# Reading a Nanobody Interface on Dephospho-CoA Kinase

An arginine, salt-bridged to our starting nanobody, stands beside a helical patch of leucines and aromatic rings on the target, dephospho-CoA kinase from Candidatus Saccharibacteria. Every structure and binding outcome here is computed, not measured.

Target: MNTSSNNQRSQQPPIIGISGTFASGKDTLSKFLSEHYGYFVESSGDLVRRLSMARHGSIERPDLRETAEYYRKTFGPRFLIDTQIKHYNEQKQNFSGLIIHGLRALGEAKAVKEAGGVLIFVDAPIEERYQRMLSRKRDQEVKLSLEEFKRAEALEWHGGDTDSDFNLAGIKQAADIVLENNGSLESFLSEAVNRLKLPPAGQNA

Starting nanobody: EVQLVESGGGVVQPGGSLRLSCVASRIDLRNRLIAWYRQTPGNQRDWLATILVFGNTDYADSVKGRFTVSRDNAKNTVYLQMNSLRPEDTALYYCRDLNGDYWGQGTLVTVSS

Here is the predicted structure of the unmutated complex.
Amino acid sequence: MNTSSNNQRSQQPPIIGISGTFASGKDTLSKFLSEHYGYFVESSGDLVRRLSMARHGSIERPDLRETAEYYRKTFGPRFLIDTQIKHYNEQKQNFSGLIIHGLRALGEAKAVKEAGGVLIFVDAPIEERYQRMLSRKRDQEVKLSLEEFKRAEALEWHGGDTDSDFNLAGIKQAADIVLENNGSLESFLSEAVNRLKLPPAGQNA
Amino acid sequence: EVQLVESGGGVVQPGGSLRLSCVASRIDLRNRLIAWYRQTPGNQRDWLATILVFGNTDYADSVKGRFTVSRDNAKNTVYLQMNSLRPEDTALYYCRDLNGDYWGQGTLVTVSS
Repeated sequence: MNTSSNNQRSQQPPIIGISGTFASGKDTLSKFLSEHYGYFVESSGDLVRRLSMARHGSIERPDLRETAEYYRKTFGPRFLIDTQIKHYNEQKQNFSGLIIHGLRALGEAKAVKEAGGVLIFVDAPIEERYQRMLSRKRDQEVKLSLEEFKRAEALEWHGGDTDSDFNLAGIKQAADIVLENNGSLESFLSEAVNRLKLPPAGQNA
Repeated sequence: EVQLVESGGGVVQPGGSLRLSCVASRIDLRNRLIAWYRQTPGNQRDWLATILVFGNTDYADSVKGRFTVSRDNAKNTVYLQMNSLRPEDTALYYCRDLNGDYWGQGTLVTVSS
């Protein structure tokens, strides 16, 4: 009889929640873990968008916020995350675990941790994040200034005090792992693998 | 292939009742958000109610108190019980799987004297 005790060979987290600052590399990390470690990726916002389209016929920001708050208040603070986990469980035999990507509300992050998940916050220096944002846009058509970039992020950094408000600051404070993406991509991904206690990726063993 | 099939529509007098069924194949409704909508000619489909994965229910104000959604996991079926029907409830009624964005083909309800 093998148990779920310390004698198990794998310590790969069954659930990972990923949040982070704008253009910090969180999408790259999510894609890397999916491709190399077999994680199924769900966007934390997909369920809310579908519910908002039902309730409001809209996915505009105020309707998304009202929808998330309504369901959390009416059906419990973990309801949205537990729904995503239940959907994943229909197909979990095909994957090593679940990534819930794009967490922005503290209630989402708390729900991930209460479900036994590992919460990761990805950050990077503002100057590097801004340059990454510029390189992803067609610069000749879109001219987002550094101040506009900061203002857009500030709306999510501490958007309010409820568990349904966007609150990246609160999520960073609650994170099990904070990753700083301030060097090479290889060093960033290697640090993530190490902190998650995963076997090294890409080794020819 | 995923299919949702509505049934139970028909003609009923004002104040009457009908029970609609939504039967699924190739998906397990136990783990899905299933919604009911209705549509009159020339208009958008209007959301009426959703049954959530844990059995909780949510209703549009226009039908709250008159309509009830339930699920029978053994039959892989979601029901819409419609009571105190009014002529303005006349419509084509659809069920929808919100997780996979699948629709049924609809069942017609006519409320007239």

Numbering is sequential along each chain, with no antibody scheme. Every swap is in the binder, and each mutant is built on and compared with the incumbent, the best design so far.

## 1. Leu33 to Phe, Asn56 to Leu

Leu33 in CDR1 rests on the target's Leu51, and Asn56 in CDR2 on its Phe75. Should these swaps be prioritized?

Prediction: Yes, binding rises, and the mutant becomes the incumbent. Phe33 adds the target's Thr83, and Leu56 its Phe79. Broader nonpolar packing probably outweighs losing binder Asn31's hydrogen bond to target Lys86 and binder Arg32's salt bridge to target Glu90.

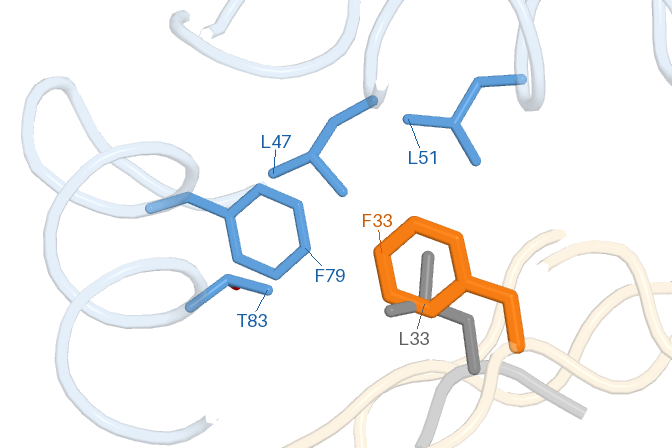
Leu33 to Phe, old side chain gray and new orange, with target Leu47, Leu51, Phe79 and Thr83 in blue. Only one of the repeated predictions is pictured each time, with dashes for its possible hydrogen bonds; the discussion ignores those that don't recur across predictions.

## 2. Asn31 to Ser, Asn99 to Pro

Asn31 lies against target Lys86 and hydrogen-bonds to Glu90, while Asn99 in CDR3 grazes target Arg50. Are these swaps likely to reinforce the interaction?

Prediction: No, it is severely undermined, and no reliable pose emerges. Serine may fall short of Glu90, or proline may distort CDR3.

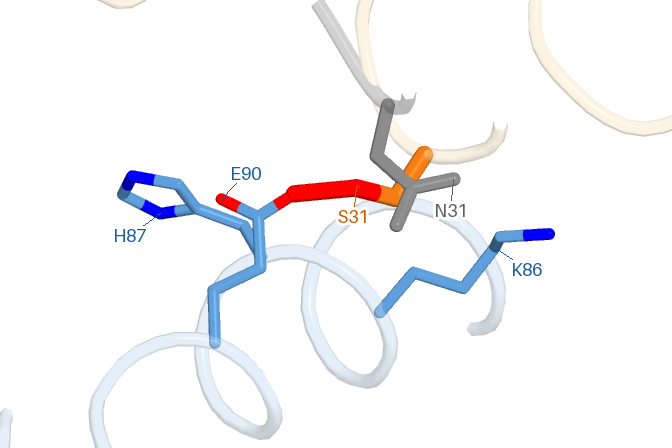
Asn31 to Ser, with target Lys86, His87 and Glu90.

## 3. Phe33 to Ile, Val53 to Pro

Phe33 touches target Leu51 and Thr83; Val53 in CDR2 touches target Thr83 and Lys86. Do these swaps impair binding?

Prediction: Yes, badly, leaving the pose uncertain. Losing the ring and constraining the CDR2 backbone could each contribute.

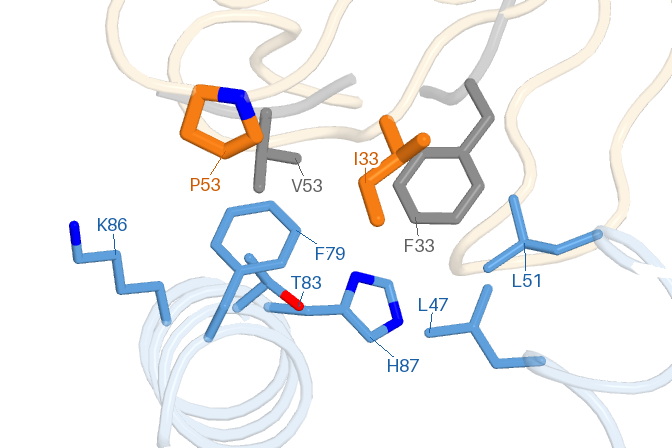
Phe33 to Ile and Val53 to Pro, with target Leu51, Phe79, Thr83 and Lys86.

## 4. Asp58 to Ser

Asp58 in CDR2 salt-bridges target Arg55, hydrogen-bonds to Tyr70 and Tyr71, and packs against Tyr70 and Phe75. Would this swap mature affinity?

Prediction: No, it erodes affinity sharply, with no dependable pose. Short, neutral serine presumably cannot replace a carboxylate serving three polar partners.

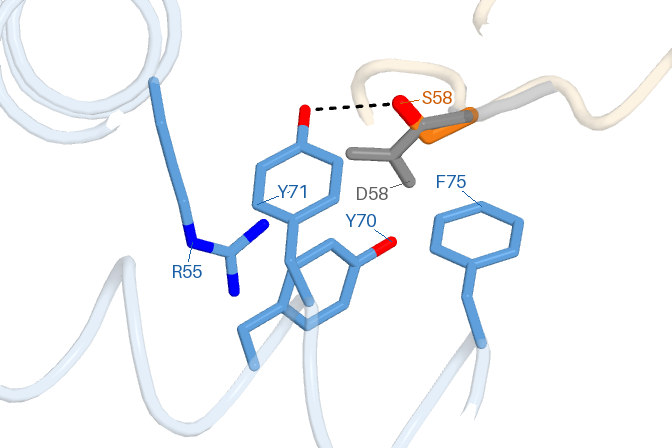
Asp58 to Ser, with target Arg55, Tyr70, Tyr71 and Phe75.

## 5. Gly55 to Asp

Consider this swap at CDR2's Gly55, which has no lasting target contact. Does it raise, lower or preserve binding?

Prediction: It raises binding, giving a new incumbent. Asp55 makes no lasting contact either, so the contacts leave the gain unexplained.

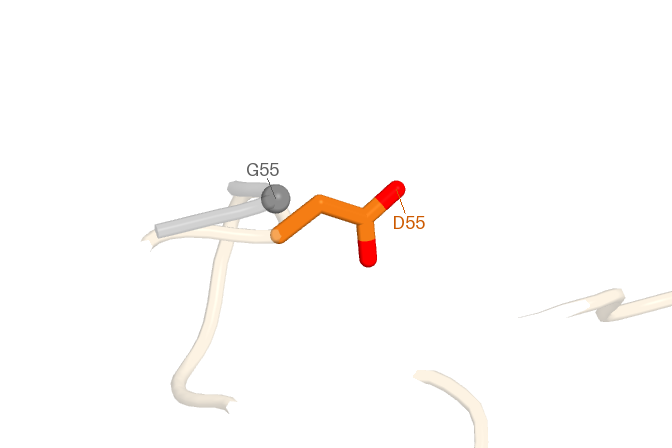
Gly55 to Asp, with no target residue near enough to draw.

## 6. Val53 to Ile, Asp58 to Glu

Val53 now meets target Thr83 and His87, while Asp58 holds target Arg55, Tyr70 and Tyr71. Does this pair deserve priority?

Prediction: No, binding falls steeply and the model cannot settle on a pose. Each swap adds just one carbon, but glutamate may overshoot its partners, or isoleucine may crowd the helix.

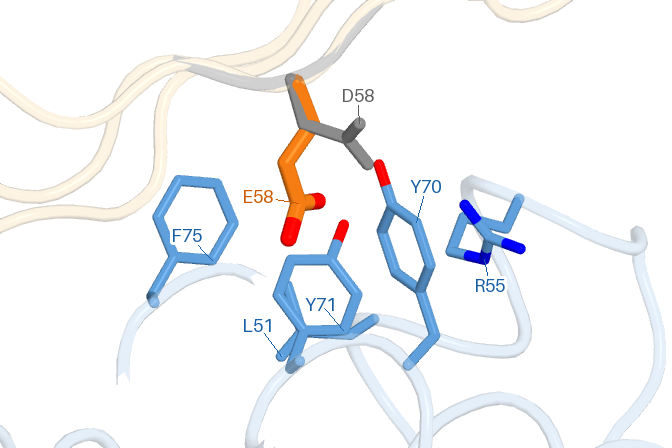
Asp58 to Glu, laid onto the incumbent's pose, with target Arg55, Tyr70 and Tyr71.

## 7. Val53 to Arg

Val53 still sits against target Thr83 and His87. Is arginine likely to reinforce the interaction?

Prediction: No, it greatly undermines it, and no convincing pose remains. A long, positive side chain probably fits poorly here, close to the target's Lys86.

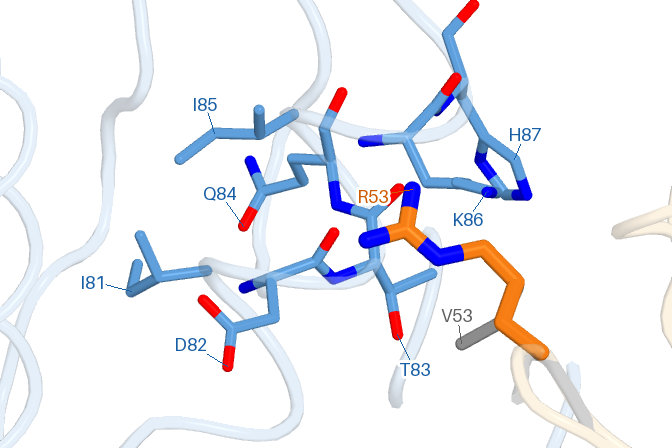
Val53 to Arg, laid onto the incumbent's pose, with target Thr83, Lys86 and His87.

## 8. Asp28 to Ser, Val53 to Thr

Asp28 in CDR1 has no steady partner, and Val53 touches target Thr83 and His87. Is binding impaired by these swaps?

Prediction: Not at all; it is enhanced, and this mutant takes over as incumbent. Thr53 hydrogen-bonds to target Thr83 and packs against it and Lys86. A hydroxyl on a valine-sized frame plausibly helps, though Ser28, also without a partner, could contribute.

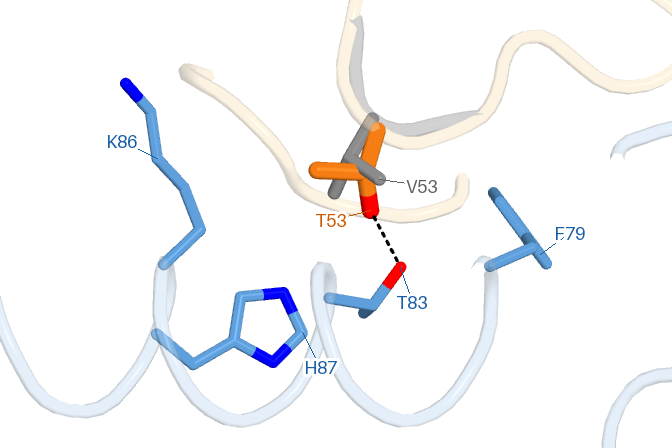
Val53 to Thr, with target Phe79, Thr83, Lys86 and His87.

## 9. Leu52 to Ser, Leu56 to Gln

Both CDR2 leucines lean on target Phe75 and Phe79, and Leu52 also reaches Tyr71. Would these swaps count as affinity-maturing?

Prediction: No, affinity erodes heavily, with no trustworthy pose. Polar side chains likely make poor cover for these aromatic rings.

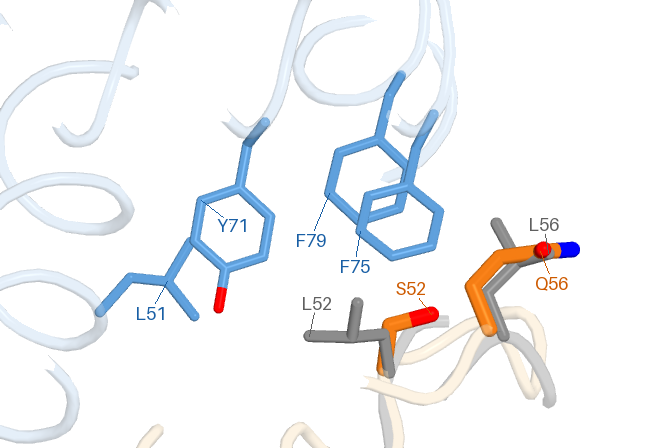
Leu52 to Ser and Leu56 to Gln, laid onto the incumbent's pose, with target Tyr71, Phe75 and Phe79.

## 10. Thr53 to Pro

Consider replacing Thr53, which hydrogen-bonds to target Thr83 and touches Lys86. Does proline raise, lower or preserve binding?

Prediction: It lowers binding greatly. Pro53 only packs against target Thr83, and binder Asn31 loses a backbone hydrogen bond with target His87. Since valine is tolerated without a hydroxyl, proline's backbone constraint is probably part of the cost.

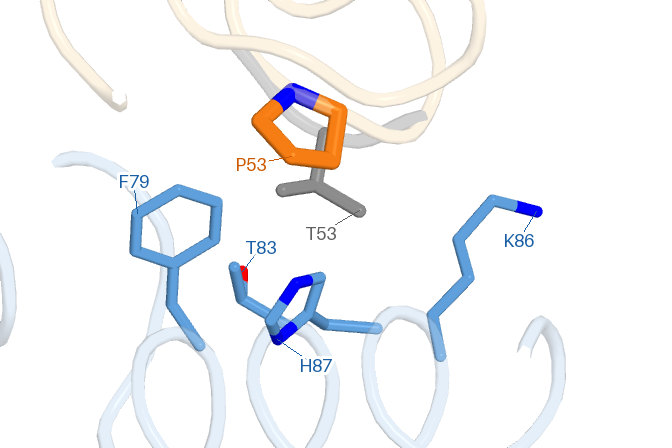
Thr53 to Pro, with target Phe79, Thr83, Lys86 and His87.

## 11. Phe33 to Ile, Leu98 to Ile

Phe33 now spans target Leu47, Leu51, Phe79 and Thr83; Leu98 in CDR3 touches target Ala54. Should this mutant be prioritized?

Prediction: No, binding falls. Ile33 keeps only Leu51, while Ile98 adds target Arg50. Binder Thr53 shifts its hydrogen bond from Thr83 to His87, and binder Tyr37 gains one to Ala54's backbone. These gains seem insufficient to replace the ring's packing, though neither swap is tested alone.

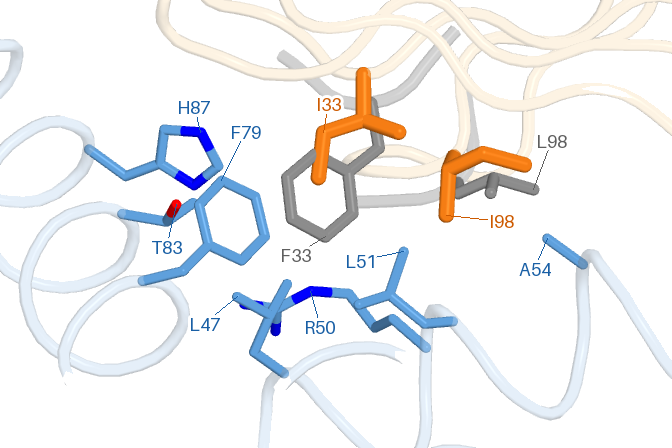
Phe33 to Ile and Leu98 to Ile, with target Leu47, Arg50, Leu51, Ala54, Phe79 and Thr83.

## 12. Gly100 to Arg

Gly100 in CDR3 makes no consistent target contact. Is this swap likely to reinforce the interaction?

Prediction: No, it is left about as is, and the incumbent stays. Arg100 finds no consistent partner either, which may be why its size and charge matter little.

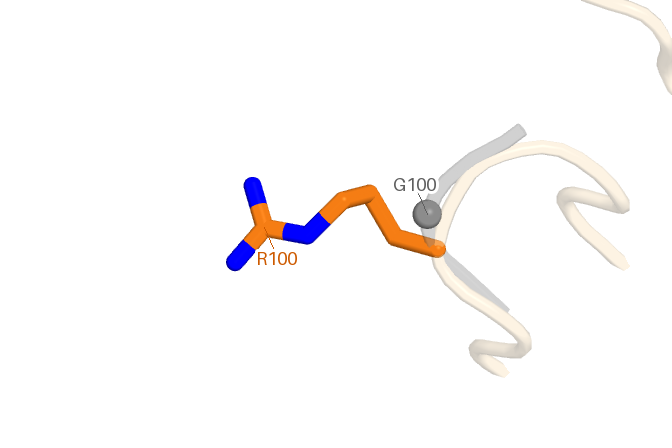
Gly100 to Arg, with no target residue within drawing range.

## 13. Leu98 to Val, Asp101 to Leu

Leu98 rests on target Ala54, while Asp101 in CDR3 has no regular partner. Do these swaps impair binding?

Prediction: Yes, severely. Val98 touches target Ala54 and Arg50, and Leu101 stays unengaged. The contacts do not explain the drop; altered loop shape is one possibility.

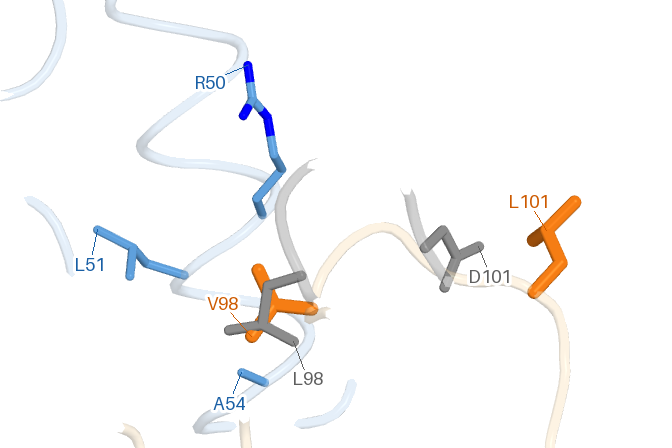
Leu98 to Val and Asp101 to Leu, with target Arg50, Leu51 and Ala54.

## 14. Phe33 to Tyr, Leu52 to Ser

Phe33 covers target Leu47, Leu51, Phe79 and Thr83, and Leu52 covers target Tyr71, Phe75 and Phe79. Would this pair mature affinity?

Prediction: No, it erodes affinity drastically, and the pose is unresolved. Both swaps bring hydroxyls into largely nonpolar surroundings. Ser52 also appears in mutant 9, making it a suspect, though tyrosine may hurt too.

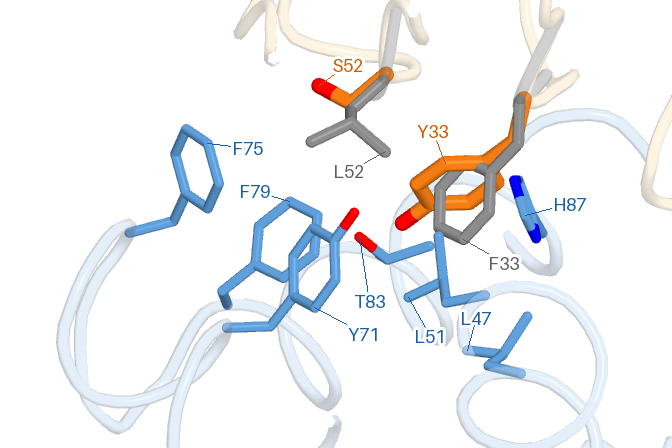
Phe33 to Tyr and Leu52 to Ser, laid onto the incumbent's pose, with target Leu51, Tyr71, Phe75 and Phe79.

## 15. Asn99 to Leu

Consider Asn99, which now makes a backbone hydrogen bond with target Arg50. Does leucine raise, lower or preserve binding?

Prediction: It raises binding, and the mutant becomes the incumbent. Leu99 keeps that bond and adds no steady contact, so the reason is unclear.

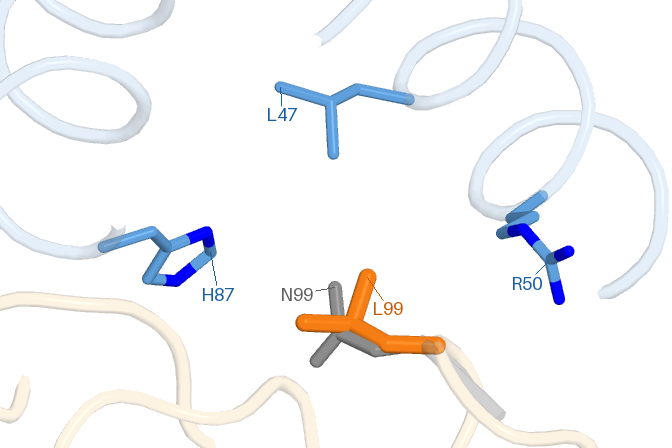
Asn99 to Leu, with target Leu47, Arg50 and His87.

## What the target wants

Mutant 15 is the best overall, with a confidently modelled interface and predicted binding far above the start. It carries Ser28, Phe33, Thr53, Asp55, Leu56 and Leu99.

Final nanobody: EVQLVESGGGVVQPGGSLRLSCVASRISLRNRFIAWYRQTPGNQRDWLATILTFDLTDYADSVKGRFTVSRDNAKNTVYLQMNSLRPEDTALYYCRDLLGDYWGQGTLVTVSS

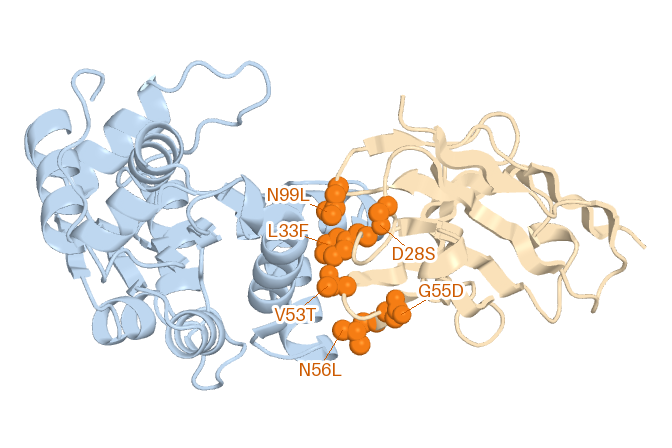
The final complex, target pale blue and binder pale orange, with side chains that differ from the start as orange spheres.

The predictions favor a nonpolar core: binder Phe33 against target Leu47, Leu51 and Phe79, and binder Leu52 and Leu56 over target Phe75 and Phe79. Around it, they favor precisely sized polar groups: Asp58 for the target's Arg55, Tyr70 and Tyr71, compact Thr53 for its Thr83, and Asn31 for its Glu90. Binder Leu98 and Leu99 hold target Arg50 through backbone hydrogen bonds, while framework Trp47 packs on target Ala54 and Arg55.

They disfavor proline or arginine at binder position 53 and serine at 58. With less certainty, because those swaps come in pairs, they also argue against polar residues at 52 and 56, replacing Phe33 or Leu98, and lengthening Asp58.